The target is sulfur reduction protein DsrE from a Candidatus Bathyarchaeota archaeon.

Target sequence: MVKILIVISKPPSSRVVDGFYITLGIVGEVEVNIILIDDGVYCAIRGQKGLNMPSVEDCIYSLYPEARVYAYKSSLVSRGVEPIEIVEIVKTIDEDEALKLIRSSEVIINI

Starting nanobody, numbered sequentially along the chain: QVQLQESGGGLVQPGGSLRLSCAASGTSSSLLAAGWYRQAPGKERELVASINIFSSAYYAESVEGRFTISRDNVKNTLYLQMNSLKPEDTAMYYCRDFFESSWGQGTQVTVSS

A model of the two together, with the target as the first chain:
Amino acid sequence: MVKILIVISKPPSSRVVDGFYITLGIVGEVEVNIILIDDGVYCAIRGQKGLNMPSVEDCIYSLYPEARVYAYKSSLVSRGVEPIEIVEIVKTIDEDEALKLIRSSEVIINI
Amino acid sequence: QVQLQESGGGLVQPGGSLRLSCAASGTSSSLLAAGWYRQAPGKERELVASINIFSSAYYAESVEGRFTISRDNVKNTLYLQMNSLKPEDTAMYYCRDFFESSWGQGTQVTVSS
């Protein structure tokens, strides 16, 4: 099965949410992992208000555990995001773990 | 558009059980991925349990082993079976349809001796 890594470096937006919806269409045919880096780590913050609007939190729970979301620790620390603020099922990973994820992936898609 | 109606809340003794229902109307594809949130007085709304598009369930640590989420695709209904209820489970419980991005009005659960 082809392994795809989706890299999200932008904060929450309709474009990011659309990327998650595209993931829904391919998960199960390919293995998909998602890594949040730089401003993309803001996508992992819990409790974002989205009355009648899709949220990244909704997308994360819609895919877990079949597609997993990782947040790069260095990006979280540099932005002052504490672990308690993050959606519980998003795994925080360090540089070594991120490199393993990248190296194990056959396709890398930046959003 | 989708409308969600929660029911099944009420007053129950500690150790008791309740089964919440969330009926979806307006589209046949609703509740494909959905969850239960709760909000206690003075607290933020928190996810309690979710069921994804593959029928995999997730539970918050505080309820794992006591609560069971399920879905009936024929009835377009999401359920939450709550066993071994504790006073700290007292909250307004809300259903959320993740794809339709909608909330129900909530159903009150009160666990009191």

All structures and binding outcomes here are computer predictions, not measurements.

Q: What happens when the starting nanobody, the first reference, takes Asn52→Asp, Tyr58→Trp, Phe98→Leu and Phe99→Leu?

A: The set is predicted to be strongly deleterious, and no reliable pose emerges. In the reference, binder Asn52 in CDR2 hydrogen-bonds to target Glu66, which an aspartate might repel. Binder Tyr58 and Phe98 both lie against target Tyr61, so several contacts are at risk together.

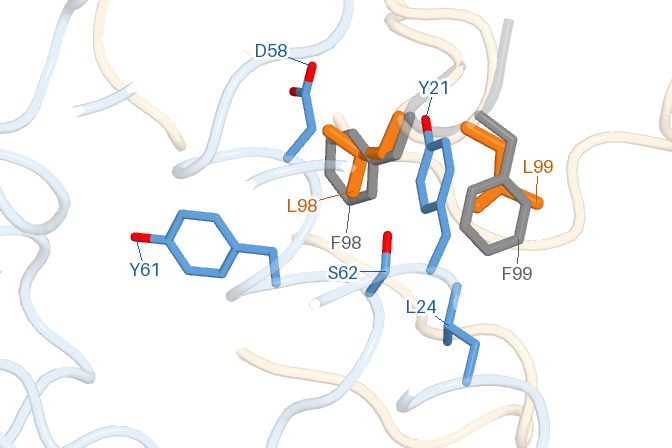
Phe99→Leu and Phe98→Leu overlaid on the reference pose near target Tyr21, Leu24 and Tyr61, with old side chains gray, new ones orange and target residues blue. Here and below, any dashes link polar atoms that lie close in one sampled model; the description keeps to bonds found in a majority of the models.

Q: How do Asn52→Arg, Ser56→Asn, Phe98→Asn and Ser101→Glu fare?

A: They underperform badly in silico, leaving the pose uncertain. Binder Asn52 and Ser56 both hydrogen-bond to target Glu66, and longer side chains may not fit there. A polar Asn98 would also give up the ring's packing against target Asp58 and Tyr61.

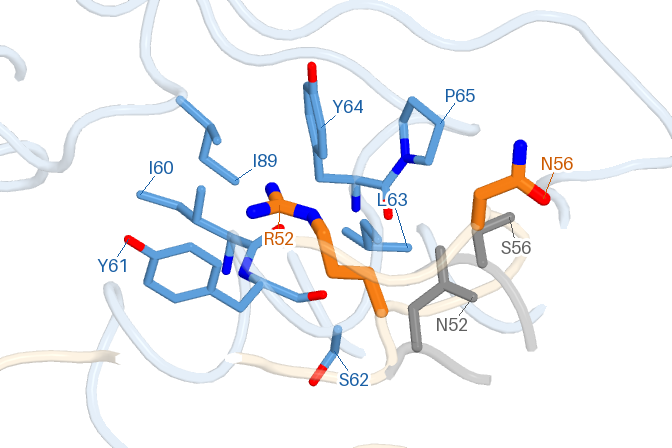
Asn52→Arg and Ser56→Asn overlaid on the reference pose near target Ser62, Tyr64 and Pro65.

Q: What about Arg96→Met, Phe98→Leu, Phe99→Trp and Ser101→Phe, all in CDR3?

A: The predicted effect is heavily deleterious, with no dependable pose. Methionine cannot reproduce binder Arg96's salt bridge to target Asp58. Phenylalanine may also be too large where Ser101 nestles against target Asn52, Met53 and Pro54.

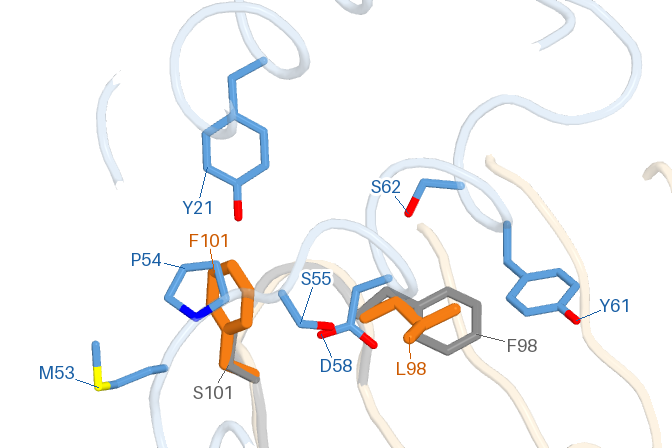
Ser101→Phe and Phe98→Leu overlaid on the reference pose near target Met53, Pro54 and Tyr61.

Q: What comes of Leu31→Ile, Asn52→Ser, Ile53→Val and Ser101→Gly?

A: This variant outperforms in silico and becomes the reference. Binder Ser52 keeps the hydrogen bond to target Glu66, though not asparagine's other contacts. Val53 still touches target Leu24, now joined by binder Phe54, while position 31 in CDR1 has no consistent contact.

Backbone-to-backbone hydrogen bonds appear from binder Val53, Glu100 and Gly101 to target Ser62, Met53 and Asn52, respectively. Smaller side chains may let the loops settle closer, but no single substitution can be credited.

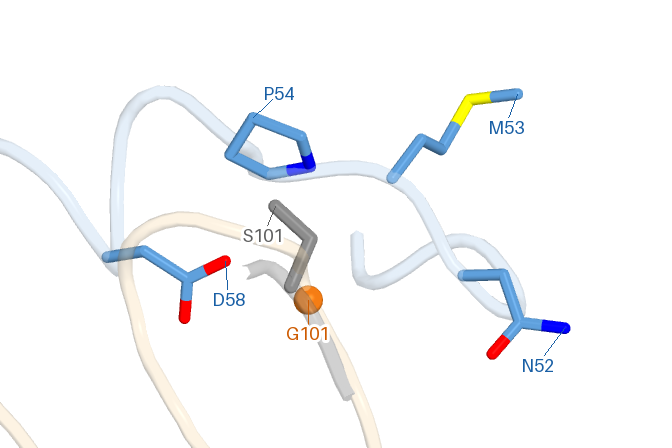
Ser101→Gly beside target Asn52, Met53 and Pro54.

Q: How does the design respond to Arg96→Thr with Phe98→Leu?

A: It underperforms severely in silico and has no trustworthy pose. In the reference, binder Arg96 pairs with target Asp58, lies against Lys49 and hydrogen-bonds to the Met53 backbone. Threonine lacks both the charge and the reach, and leucine lacks Phe98's flat face for target Tyr61. Either loss could be responsible.

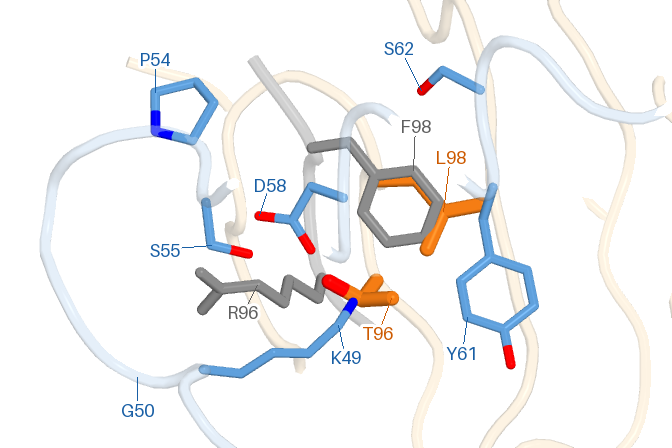
Phe98→Leu and Arg96→Thr near target Lys49, Asp58 and Tyr61.

Q: What is the effect of Phe54→Gly, Tyr58→Asn and Ser102→Asp?

A: They are predicted to be highly deleterious, and the pose is unresolved. Binder Phe54 covers target Leu24, Val27 and Glu66, while Tyr58 rests on target Tyr61, Tyr64 and Ile89. Removing both rings probably sacrifices much buried surface. Ser102 only grazes the target.

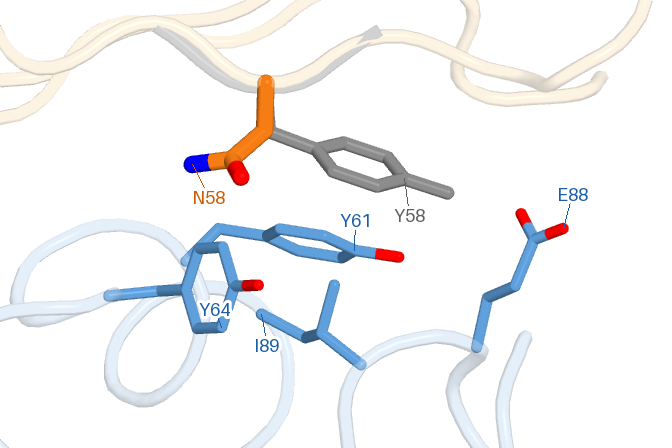
Tyr58→Asn overlaid on the reference pose near target Tyr61, Tyr64 and Ile89.

Q: Where do Ser50→Arg, Phe54→Trp, Tyr58→Arg and Phe98→Tyr lead?

A: The variant underperforms by a wide margin in silico, without a credible pose. Binder Ser50, Tyr58 and Phe98 all touch target Tyr61. Two long, charged arginines may crowd that ring, though the other substitutions could contribute.

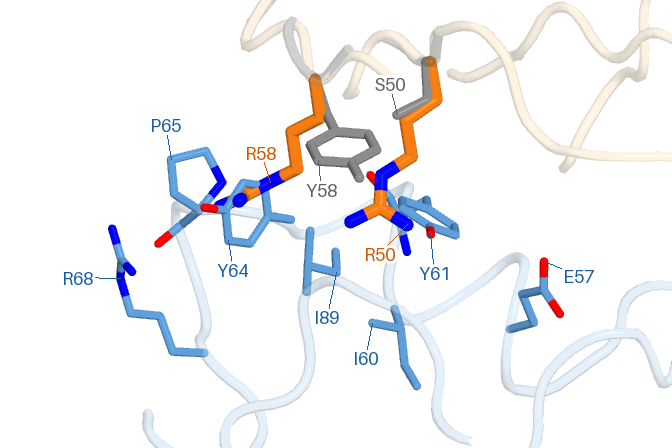
Tyr58→Arg and Ser50→Arg overlaid on the reference pose near target Tyr61, Tyr64 and Ile89.

Q: What do Tyr58→His, Arg96→Gln, Phe98→Tyr and Glu100→Leu do?

A: They are predicted to be strongly deleterious. Binder His58 keeps tyrosine's packing partners but loses its hydrogen bond to target Glu88. Gln96 hydrogen-bonds to target Lys49 and Asp58 without a salt bridge, and Tyr98 loses touch with target Ser62. The backbone bonds from binder positions 100 and 101 also vanish, suggesting a looser CDR3.

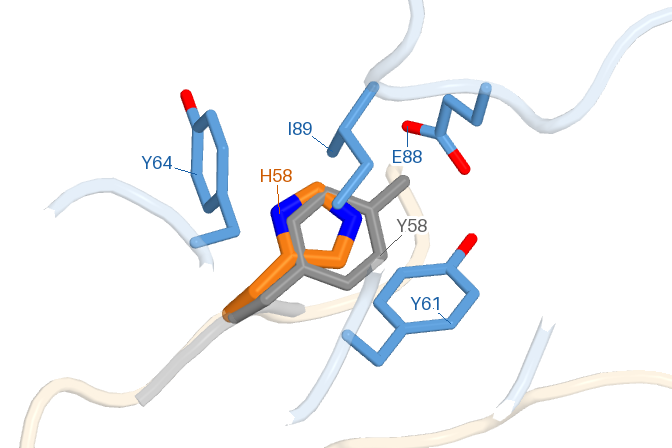
Tyr58→His among target Tyr61, Tyr64, Glu88 and Ile89.

Q: How does Phe54→Leu with Glu100→Thr compare?

A: The pair is predicted to be neutral, so the reference stays. Binder Leu54 keeps target Val27 and Glu66 but loses Leu24. Thr100 gives up the backbone bond to target Met53 and only brushes that loop. Neither lost contact appears essential.

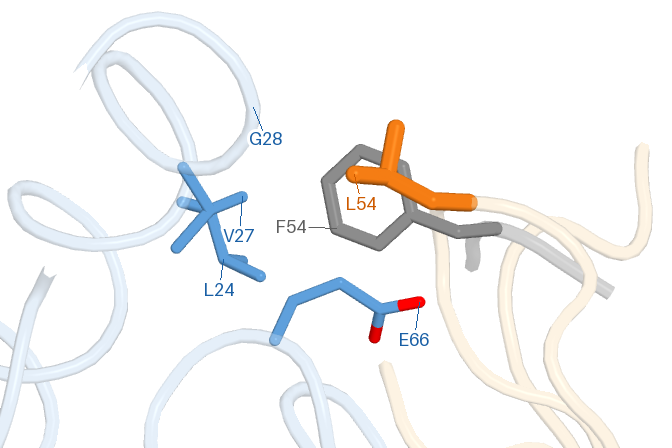
Phe54→Leu near target Leu24, Val27 and Glu66.

Q: And Phe54→Leu and Glu100→Thr together with Phe99→Leu?

A: The trio is predicted to be beneficial and is carried forward. Only Phe99→Leu separates it from the previous trial, so that substitution earns the credit in this background. Binder Phe99 packed against target Tyr21 and Leu24, whereas Leu99 hydrogen-bonds to Tyr21 through its backbone. Binder Glu61 also no longer sits close to the like-charged target Glu88. The smaller side chain may allow better seating.

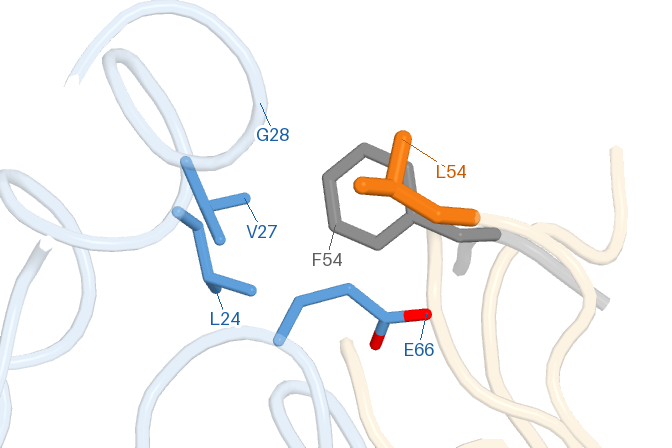
Phe54→Leu beside target Leu24, Val27 and Glu66.

Q: What follows from Val53→Ile and Ser55→Gly in CDR2?

A: The result outperforms in silico and is the new reference. The restored binder Ile53 has the same contacts as valine, packing on target Leu24 and bonding backbone to backbone with Ser62. Position 55 has no lasting contact before or after, so the contacts do not explain the gain.

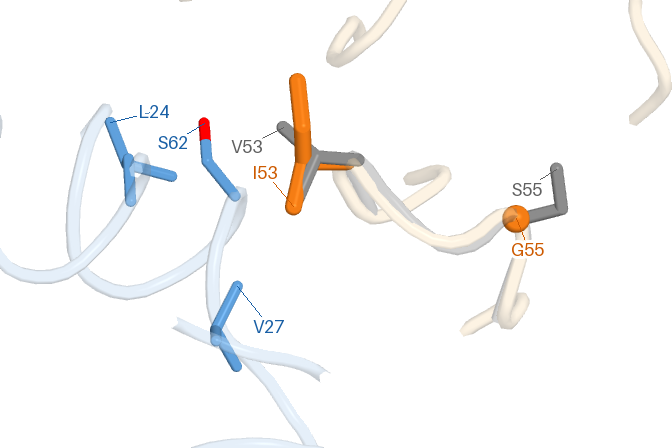
Val53→Ile and Ser55→Gly near target Leu24, Val27 and Ser62.

Q: What happens with Ala33→Gly, Ser56→Arg and Gly101→Tyr?

A: The prediction is sharply deleterious, with no settled pose. Binder Ala33 loses the methyl group that meets target Ser62. Large side chains may also obstruct the approach of binder Ser56 to target Pro65 and Glu66, and of Gly101 to target Asn52.

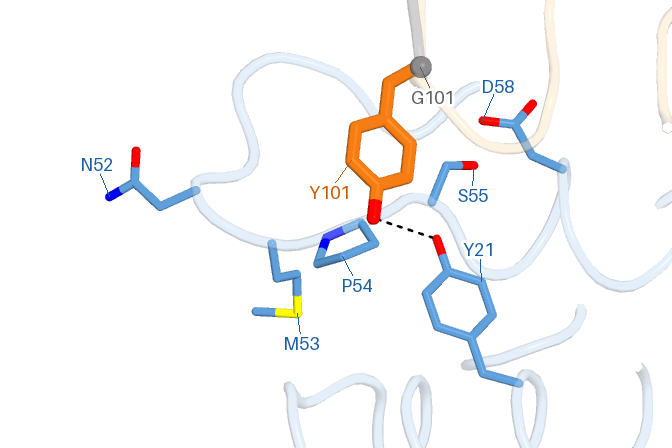
Gly101→Tyr near target Asn52, Met53 and Pro54.

Q: How do Ser52→Pro and Phe98→His perform?

A: They greatly underperform in silico, and the pose is uncertain. Proline removes the hydroxyl available to target Glu66 and may distort CDR2. Histidine offers a smaller, more polar ring where binder Phe98 meets target Asp58, Tyr61 and Ser62.

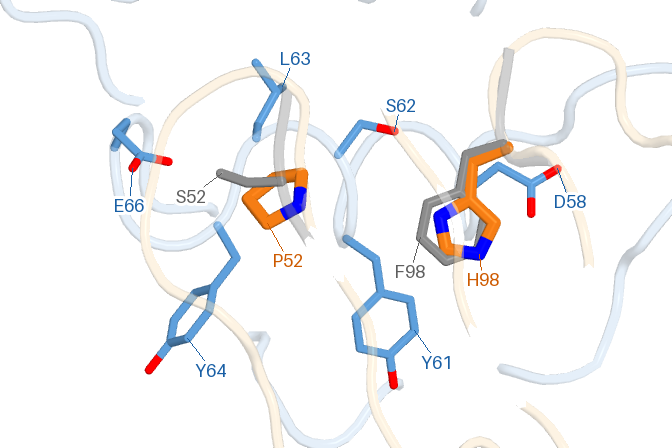
Phe98→His and Ser52→Pro overlaid on the reference pose near target Tyr61, Ser62 and Glu66.

Q: What about Ser52→Tyr, Ile53→Met, Leu54→Ile and Leu99→Arg?

A: This set is predicted to be very deleterious and yields no reliable pose. It reshapes three consecutive CDR2 residues facing target Glu66, Leu24 and Val27, and tyrosine may overfill serine's place. Binder Leu99 touches the target only lightly in this reference, so arginine's role is unclear.

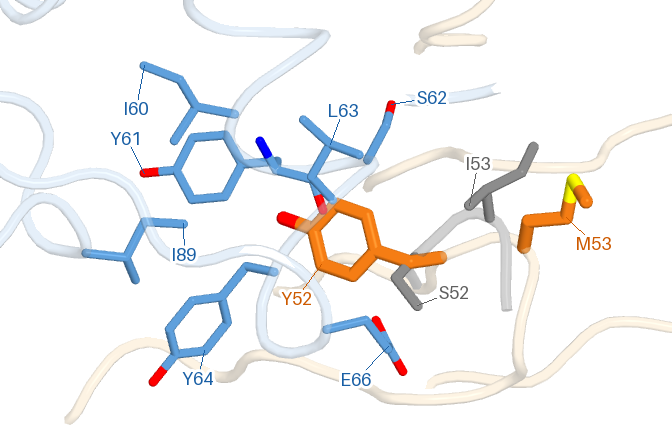
Ser52→Tyr and Ile53→Met overlaid on the reference pose near target Ser62, Tyr64 and Glu66.

Q: What results from Arg96→Glu, Leu99→Val and Gly101→Trp?

A: The variant underperforms heavily in silico. Binder Glu96 forms a salt bridge with target Lys49 but puts a negative charge beside Asp58, arginine's former partner. Trp101 trades a backbone bond for packing on target Asn52, Met53 and Pro54, and the Val99 backbone bonds to target Tyr21. The new contacts apparently cannot offset the repulsion and lost bonds.

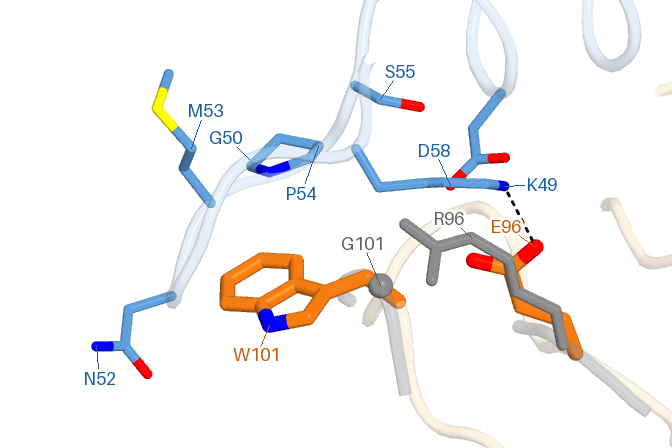
Arg96→Glu and Gly101→Trp near target Lys49, Met53 and Asp58.

Q: How do Ile53→Met, Ser56→Ile and Gly101→Ser fare?

A: A large deleterious effect is predicted, with no dependable pose. Isoleucine cannot make binder Ser56's side-chain hydrogen bond to target Glu66, and methionine may fit target Leu24 differently. Ser101 was accommodated in the starting design, so it is a less obvious cause.

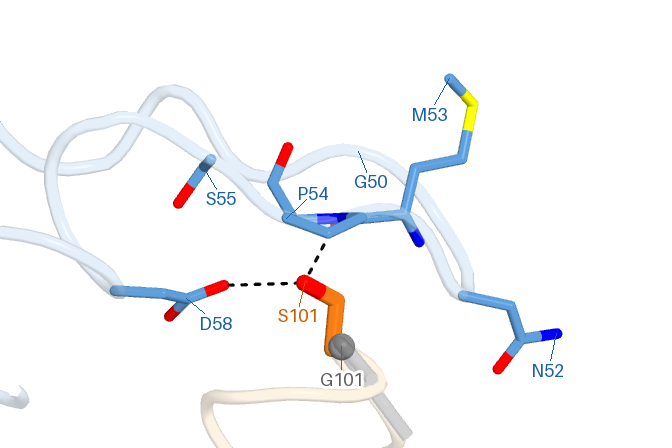
Gly101→Ser near target Asn52, Met53 and Pro54.

The best design is the reference set by Val53→Ile and Ser55→Gly, and it far outperforms the start in silico, with a confidently modelled interface. Its net substitutions are Leu31→Ile, Asn52→Ser, Phe54→Leu, Ser55→Gly, Phe99→Leu, Glu100→Thr and Ser101→Gly.

Final sequence: QVQLQESGGGLVQPGGSLRLSCAASGTSSSILAAGWYRQAPGKERELVASISILGSAYYAESVEGRFTISRDNVKNTLYLQMNSLKPEDTAMYYCRDFLTGSWGQGTQVTVSS

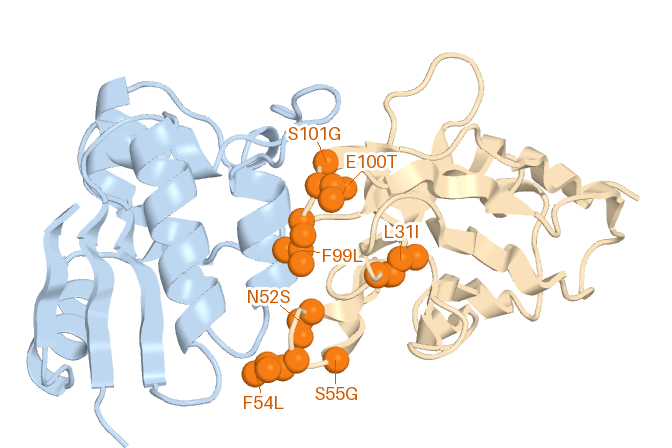
The final complex, with the target pale blue, the binder pale orange and side chains that differ from the start as orange spheres.

Q: What does this target want from a binder?

A: The predictions favor enclosing target Tyr61 with aromatic binder Tyr58 and Phe98, supported by Leu47 and a small Ser50, and pairing target Asp58 with the positive Arg96. Every variant altering binder position 58, 96 or 98 fares far worse, although none changes just one residue.

They also favor small hydrogen-bonding side chains at binder 52 and 56 for target Glu66, and hydrophobic ones at 53 and 54 for target Leu24 and Val27. Leucine is preferred to phenylalanine at binder 99, and glycine at 101 suits backbone pairing with target Asn52. The changes to avoid appear to be bulk at binder 50, 52, 56 or 101, a negative charge beside target Asp58, and loss of the rings around target Tyr61.